Interviewer: A tryptophan stands out at this site on the target, a LAGLIDADG family homing endonuclease from Agrobacterium.

The target sequence is: MKTWSEDAFAGYLAAMIDGEGHIEVISSCSVRIRIANTIKHTLDAMVERLGFGRVIEYARPKDKNYKRLFCLEVSNSRDIKTLFGICGTFIHMKADQMEAALAIVDRVLLEGDRIDERNRAILAAIKAGDRKQNEIAKAFGVSPQLVSHIKLGHTWATVISGHRARALGKKFPRESSQSFRLHGEPT

The starting design, a 64-residue minibinder, is: MTKRELFDEVIRQIILDDAAFENTKGMPPPDAIRKIAREYFGVTLTPEELKQAMKYLKEFAASN

This is the structural model for those sequences.
Amino acid sequence: MKTWSEDAFAGYLAAMIDGEGHIEVISSCSVRIRIANTIKHTLDAMVERLGFGRVIEYARPKDKNYKRLFCLEVSNSRDIKTLFGICGTFIHMKADQMEAALAIVDRVLLEGDRIDERNRAILAAIKAGDRKQNEIAKAFGVSPQLVSHIKLGHTWATVISGHRARALGKKFPRESSQSFRLHGEPT
Amino acid sequence: MTKRELFDEVIRQIILDDAAFENTKGMPPPDAIRKIAREYFGVTLTPEELKQAMKYLKEFAASN
């Protein structure tokens, strides 16, 4: 796949989504793309070429004769939009599902962009230093706690990543694709 | 479902669901909780409910 043209890869992705893929609405505002296959190295090569997504192994019943089953999963809305930007014109059988998913993804991304823009304006107001934090909160119609989190650089990842890593600790990655430090150096 | 039970389900969703985490990880915690409650549970938190959820989050973070 590394040496394939962009069009060859896009066609392959579209065929895999049409044939083996699932375009899933998880909630009213969340989408997930999954491609199931028994051949892990093909899914790994797709992730490598894309630069995003994950390959996960499904839990199988202990009944005999089940092959190991793997799934390429794309859960991030920006990555889903990029995925359909690459291969969407070649998707045929699931075109209506893709259109419905993109409407949800676009709405989610627009809301996220609005929140990011508001939060950047709040940060700029904090850095200007000419108003108290509670006055900034009132001006933007947000809680003083939100303004404090923005000032301190607190993100959801900084609060929840340690708990998430401990909950997943039985499957904690050794070193490959580690994107977060789960235990920051204490002072 | 009680408000505490809803909060516990919101936290379980974030811990177990990569989509929930990936789409909130860069957000301030109040924004993330509002988003997950709305998107996964169909609940639009009032300002008071959000304030209570933030108290539950502090208790959760302190206990783990």

How does the binder meet that tryptophan?

Designer: It surrounds the target's Trp156 with nonpolar side chains from its first, third and fourth helices. All the structures and binding outcomes here are computed, and none is measured.

Interviewer: The starting design is our incumbent, then. What does Leu57→Trp do in the binder's fourth helix?

Designer: It is predicted to be strongly deleterious. Leu57 rests against the target's Trp156 and Val159, whereas the mutant has no reliable bound pose. The larger ring may crowd that spot.

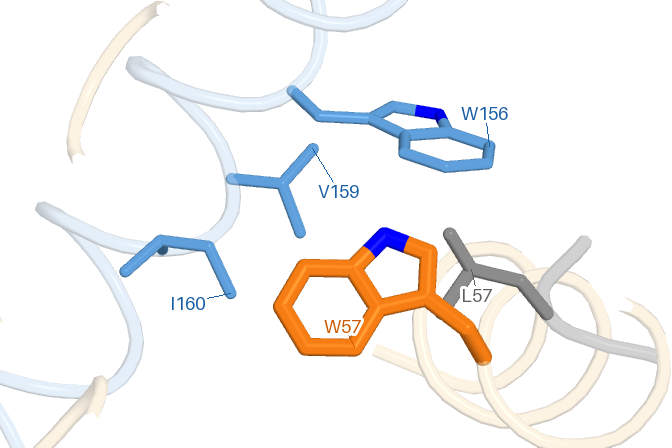
Leu57→Trp, with the old side chain gray, the new one orange, and target residues Trp156, Val159 and Ile160 blue. The close-ups each come from a single predicted structure, whose polar contacts are dashed; the discussion ignores those that don't recur across predictions.

Interviewer: And Ala32→Ser, in the third helix?

Designer: Also strongly deleterious, by prediction. Ala32 touches the target's Trp156, and with serine the binder cannot be placed confidently. A hydroxyl probably suits this nonpolar contact poorly.

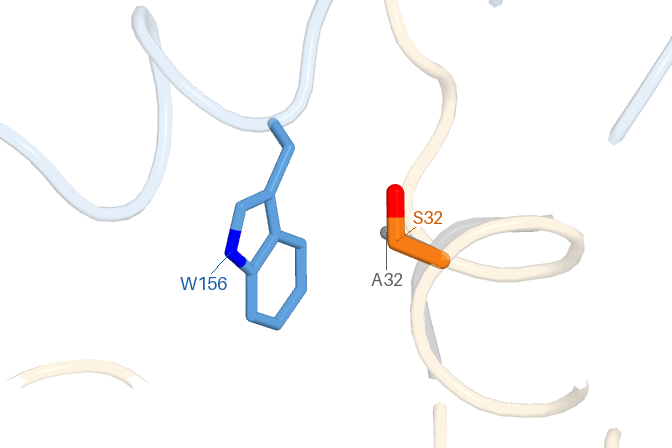
Ala32→Ser, overlaid on the earlier design's pose beside target Trp156.

Interviewer: What about Pro28→Ser, in the loop before that helix?

Designer: The change is predicted to be highly deleterious. Proline lies against the target's Leu146, but the mutant yields no trustworthy complex. Serine may both loosen the loop and remove useful nonpolar surface.

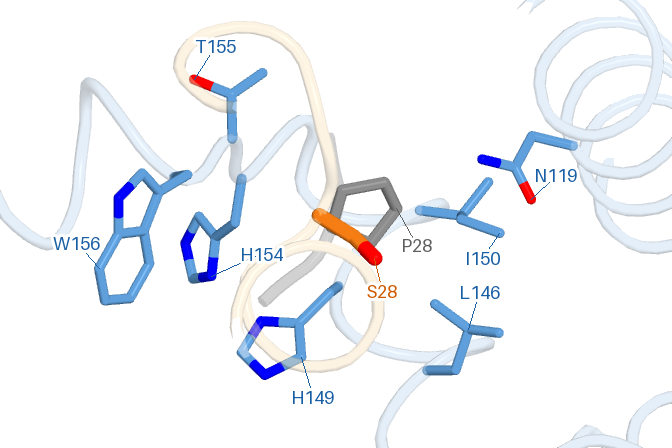
Pro28→Ser among target residues including Leu146, His149 and Ile150.

Interviewer: How does Lys35→Phe fare in the third helix?

Designer: It is predicted to be strongly beneficial, and this mutant becomes the incumbent. Lysine only grazes the target's Val108, while phenylalanine settles against Glu111, plausibly along the carbon part of its side chain. Elsewhere, binder Ile15 reaches target Ala167, and target Ser30 gains a hydrogen bond from binder Asp17 and a contact with binder Ala19.

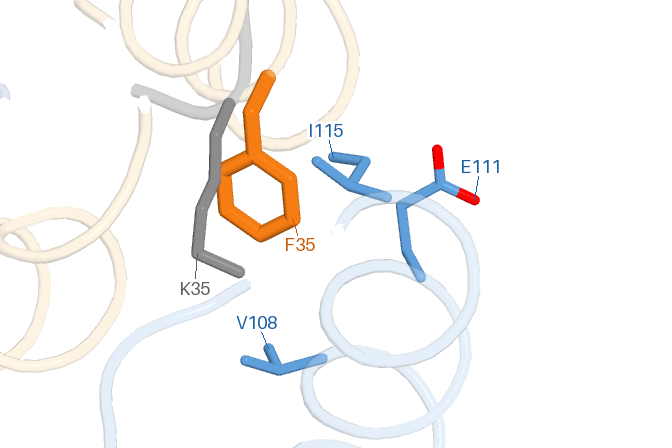
Lys35→Phe with target Val108, Glu111 and Ile115.

Interviewer: With Phe35 in place, what comes of Lys25→Trp in the loop?

Designer: The predicted effect is strongly deleterious. Lys25 forms backbone hydrogen bonds with the target's Trp156 and Ala157. Tryptophan keeps the Ala157 bond and reaches target Gly184 and Pro186, but loses the Trp156 bond. Binder contacts with target Ser75 and Gln145 also go. The backbone pairing may matter more than the added surface.

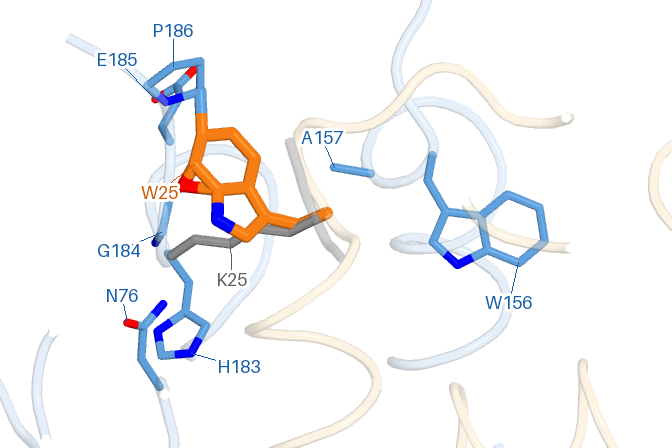
Lys25→Trp near target Trp156, Ala157, Gly184 and Pro186.

Interviewer: And Ser63→Ala, near the end of the fourth helix?

Designer: That is predicted to be neutral, so the incumbent stays. Neither residue touches the target consistently, and binder Met54 loses its contact with target Gln145 at no evident cost.

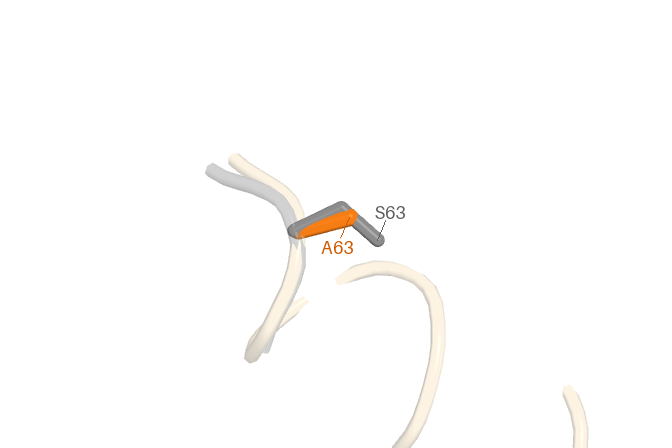
Ser63→Ala, with no target residue close enough to draw.

Interviewer: Back in the loop, what does Pro28→Tyr do?

Designer: It comes out as strongly deleterious in the prediction. Tyrosine keeps proline's contact with target Leu146 and spreads onto Asn119, His149, Ile150 and Gly153 through Thr155. Binder Phe35 gains target Val108, but binder Ile15, Leu16 and Ala19 each lose a contact. Fitting the ring may shift the rest of the binder.

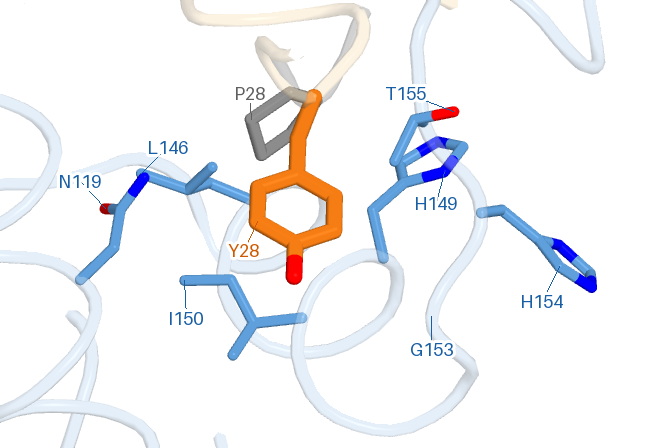
Pro28→Tyr among target residues including Asn119, Leu146, His149 and Thr155.

Interviewer: What about Phe35→Ile?

Designer: The prediction is neutral, and Phe35 stays. Isoleucine still meets the target's Glu111 and adds Ile115, while binder Leu16 loses target Phe172 and binder Tyr40 loses its hydrogen bond to target Ser30. A sizeable nonpolar side chain seems sufficient here, aromatic or not.

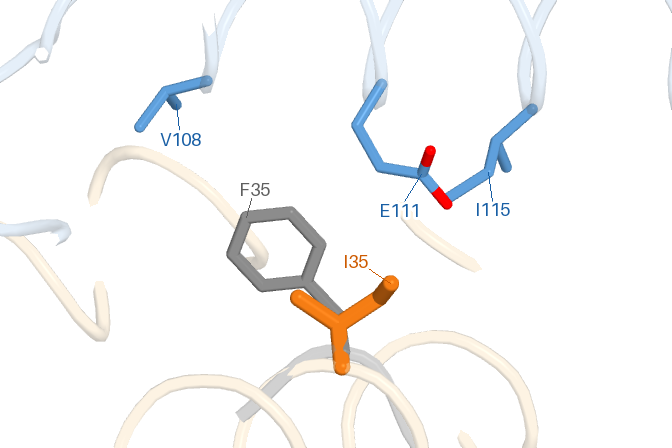
Phe35→Ile beside target Val108, Glu111 and Ile115.

Interviewer: And its neighbour, Arg34→Lys?

Designer: This change is predicted to be beneficial, so Lys34 joins Phe35 in the incumbent. Neither arginine nor lysine holds a steady target contact. Elsewhere, binder Ile15 trades target Ala167 for Ile160, binder Ser63 gains a backbone hydrogen bond to target His163, and binder Leu16 and Asn64 lose contacts. These shifts don't clearly explain the gain.

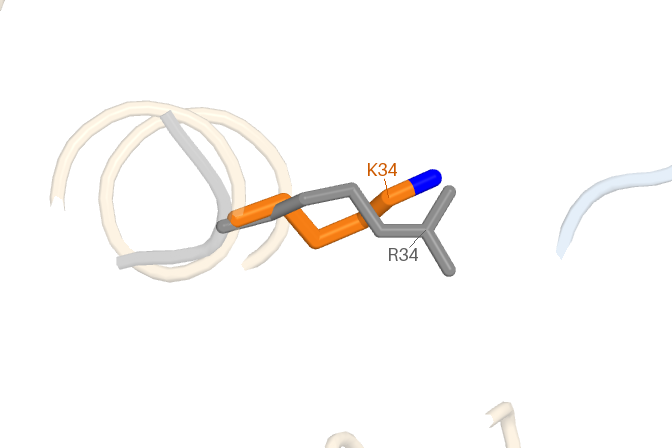
Arg34→Lys, with no target residue within drawing distance.

Interviewer: How does Leu57→Trp behave on this incumbent?

Designer: Again it is predicted to be strongly deleterious. This time there is a pose, in which tryptophan touches the target's Ile160 and His163 as well as leucine's partners, Trp156 and Val159. However, binder Ile11 comes off Trp156, binder Ile15 stops leaning on target Arg164, and binder Tyr40 loses a hydrogen bond to target Cys29. The bulk probably displaces other parts of the interface.

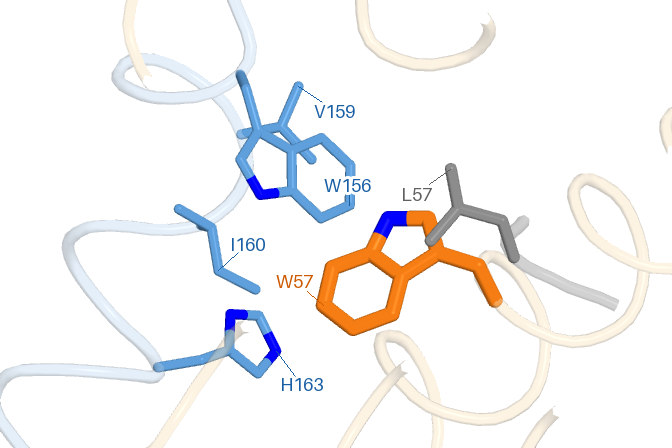
Leu57→Trp with target Trp156, Val159, Ile160 and His163.

Interviewer: What does Phe60→Leu do, a turn along that helix?

Designer: A large deleterious effect is predicted. Both residues touch the target's His163, but the backbone hydrogen bonds to it from binder positions 60 and 63 disappear, and binder Ile15 leaves target Ile160. New contacts between binder Asn64 and that histidine apparently don't compensate.

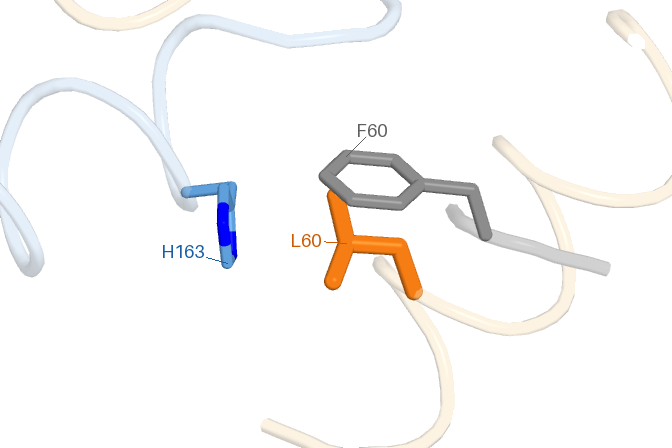
Phe60→Leu next to target His163.

Interviewer: And Lys3→Leu, in the first helix?

Designer: It is predicted to be neutral and isn't carried forward. Neither side chain engages the target steadily. Among other small shifts, contacts with target Ile160 and Arg164 pass from binder Ile15 to Ile14.

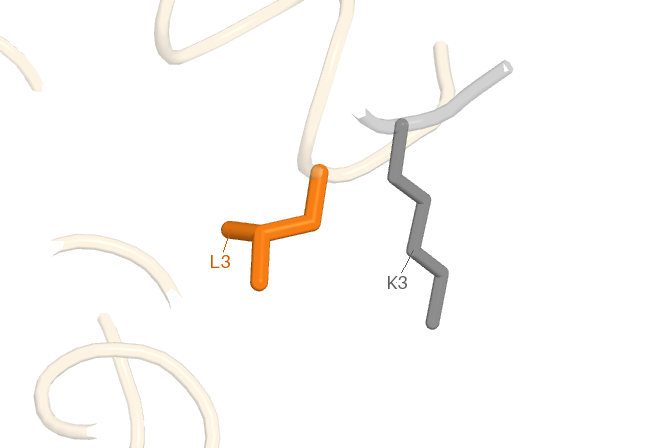
Lys3→Leu, with the old binder overlaid on the new pose and no target residue near enough to draw.

Interviewer: What happens with Pro28→Trp?

Designer: This mutant is predicted to be highly deleterious. In the incumbent, proline nestles against the target's Leu146 and Ile150; with tryptophan, no dependable pose emerges. Since serine, tyrosine and tryptophan all fare badly, proline's compact shape and constrained backbone are probably what count.

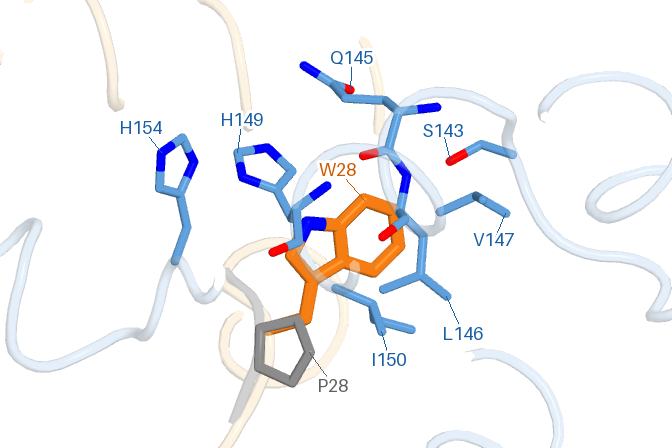
Pro28→Trp, overlaid on the earlier design's pose near target Leu146, His149 and Ile150.

Interviewer: How about Ile14→Ala, in the first helix?

Designer: It is predicted to be beneficial, and Ala14 enters the incumbent. Ile14 touches target Trp156 in the starting design but has no steady contact by this stage. Alanine meets both Trp156 and Ile160, perhaps because a smaller side chain lets the helix sit closer. Binder Lys25 gains contact with target Ala157, while binder Ile15 gives up target Ile160 and binder Ser63 its bond to target His163.

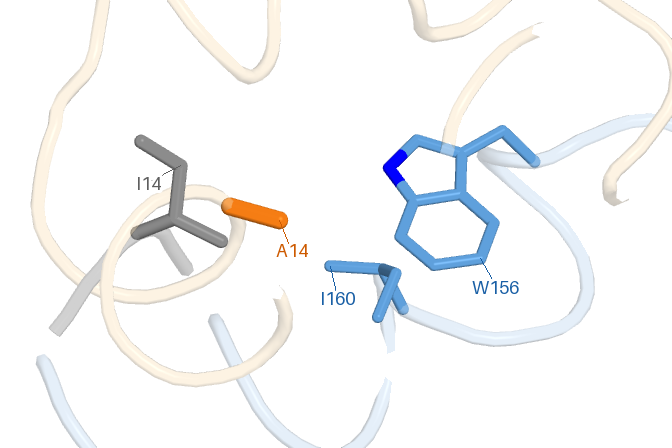
Ile14→Ala with target Trp156 and Ile160.

Interviewer: With Ala14 present, what does Phe60→Leu do?

Designer: It is predicted to be deleterious, though less severely than before. Phenylalanine now spans the target's Val159 and His163, and leucine reaches only His163. Despite some gains elsewhere, binder Ile11 and Ile36 lose target Trp156, and binder Ala14 loses target Ile160. In both settings, the ring seems to help seat the binder.

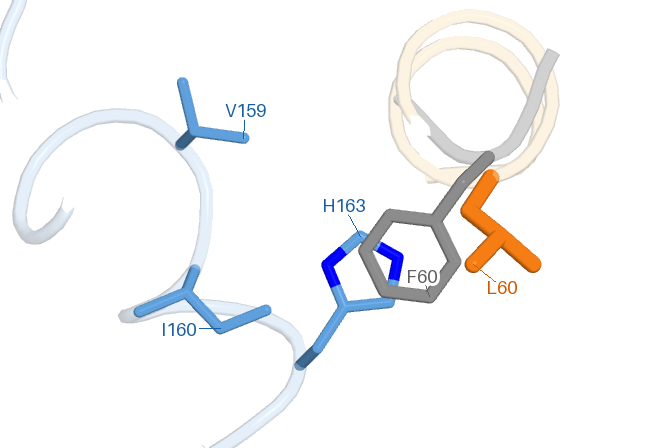
Phe60→Leu beside target Val159, Ile160 and His163.

Interviewer: And Asp18→Tyr, in the second helix?

Designer: Strongly deleterious, according to the prediction. Asp18 forms salt bridges with the target's Arg54, Arg164 and Arg181, despite the like charge of Glu73 nearby. The mutant has no convincing bound pose, probably because tyrosine removes the negative charge and adds bulk.

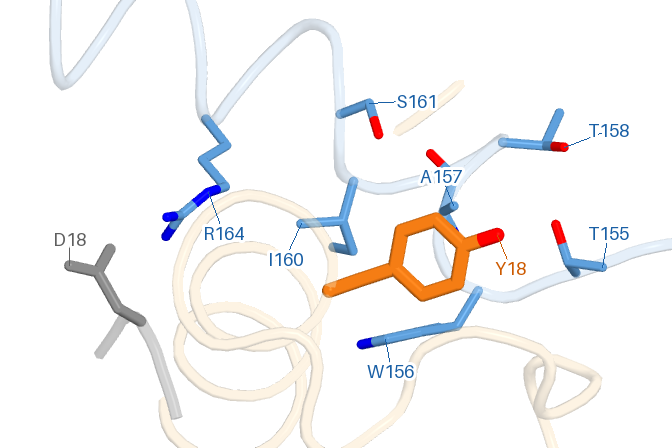
Asp18→Tyr, overlaid on the earlier design's pose near target Ile160, Ser161 and Arg164.

Interviewer: Which design comes out best overall?

Designer: The one carrying Ile14→Ala, Arg34→Lys and Lys35→Phe. Together they are predicted to be strongly beneficial relative to the start, with a confidently modelled interface.

Its sequence is: MTKRELFDEVIRQAILDDAAFENTKGMPPPDAIKFIAREYFGVTLTPEELKQAMKYLKEFAASN

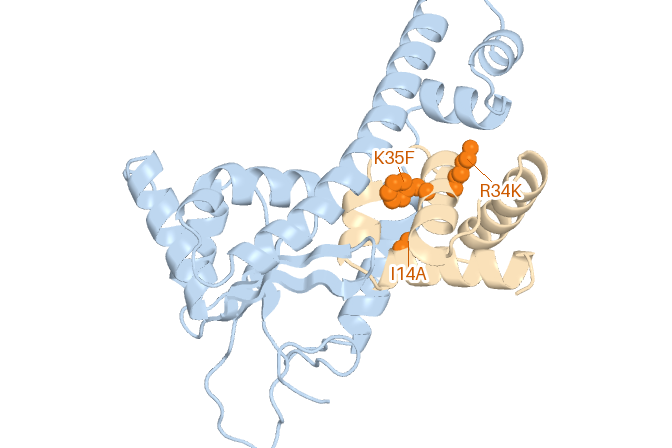
The final complex, with the target pale blue, the binder pale orange, and side chains that differ from the start as orange spheres.

Interviewer: So what does this target want from a binder?

Designer: The predictions favor a close nonpolar fit around target Trp156, supplied by binder Ile11, Ala14, Pro29, Ala32, Ile33, Ile36 and Leu57. Size matters there: alanine does better than isoleucine at 14, and leucine far better than tryptophan at 57. In the binder's loop, they favor Pro28 against target Leu146, with Lys25 and Met27 pairing with the target's backbone.

Around that core, they favor binder Asp18 facing the target's arginines, a sizeable nonpolar residue at binder position 35 against target Glu111, and binder Phe60 against target His163. Lysine is preferred to arginine at binder position 34, for unclear reasons, while positions 3 and 63 tolerate the changes tried.

They argue against serine at binder positions 28 and 32, leucine at 60, and large aromatic rings at 18, 25, 28 and 57, even where such a ring touches more of the target.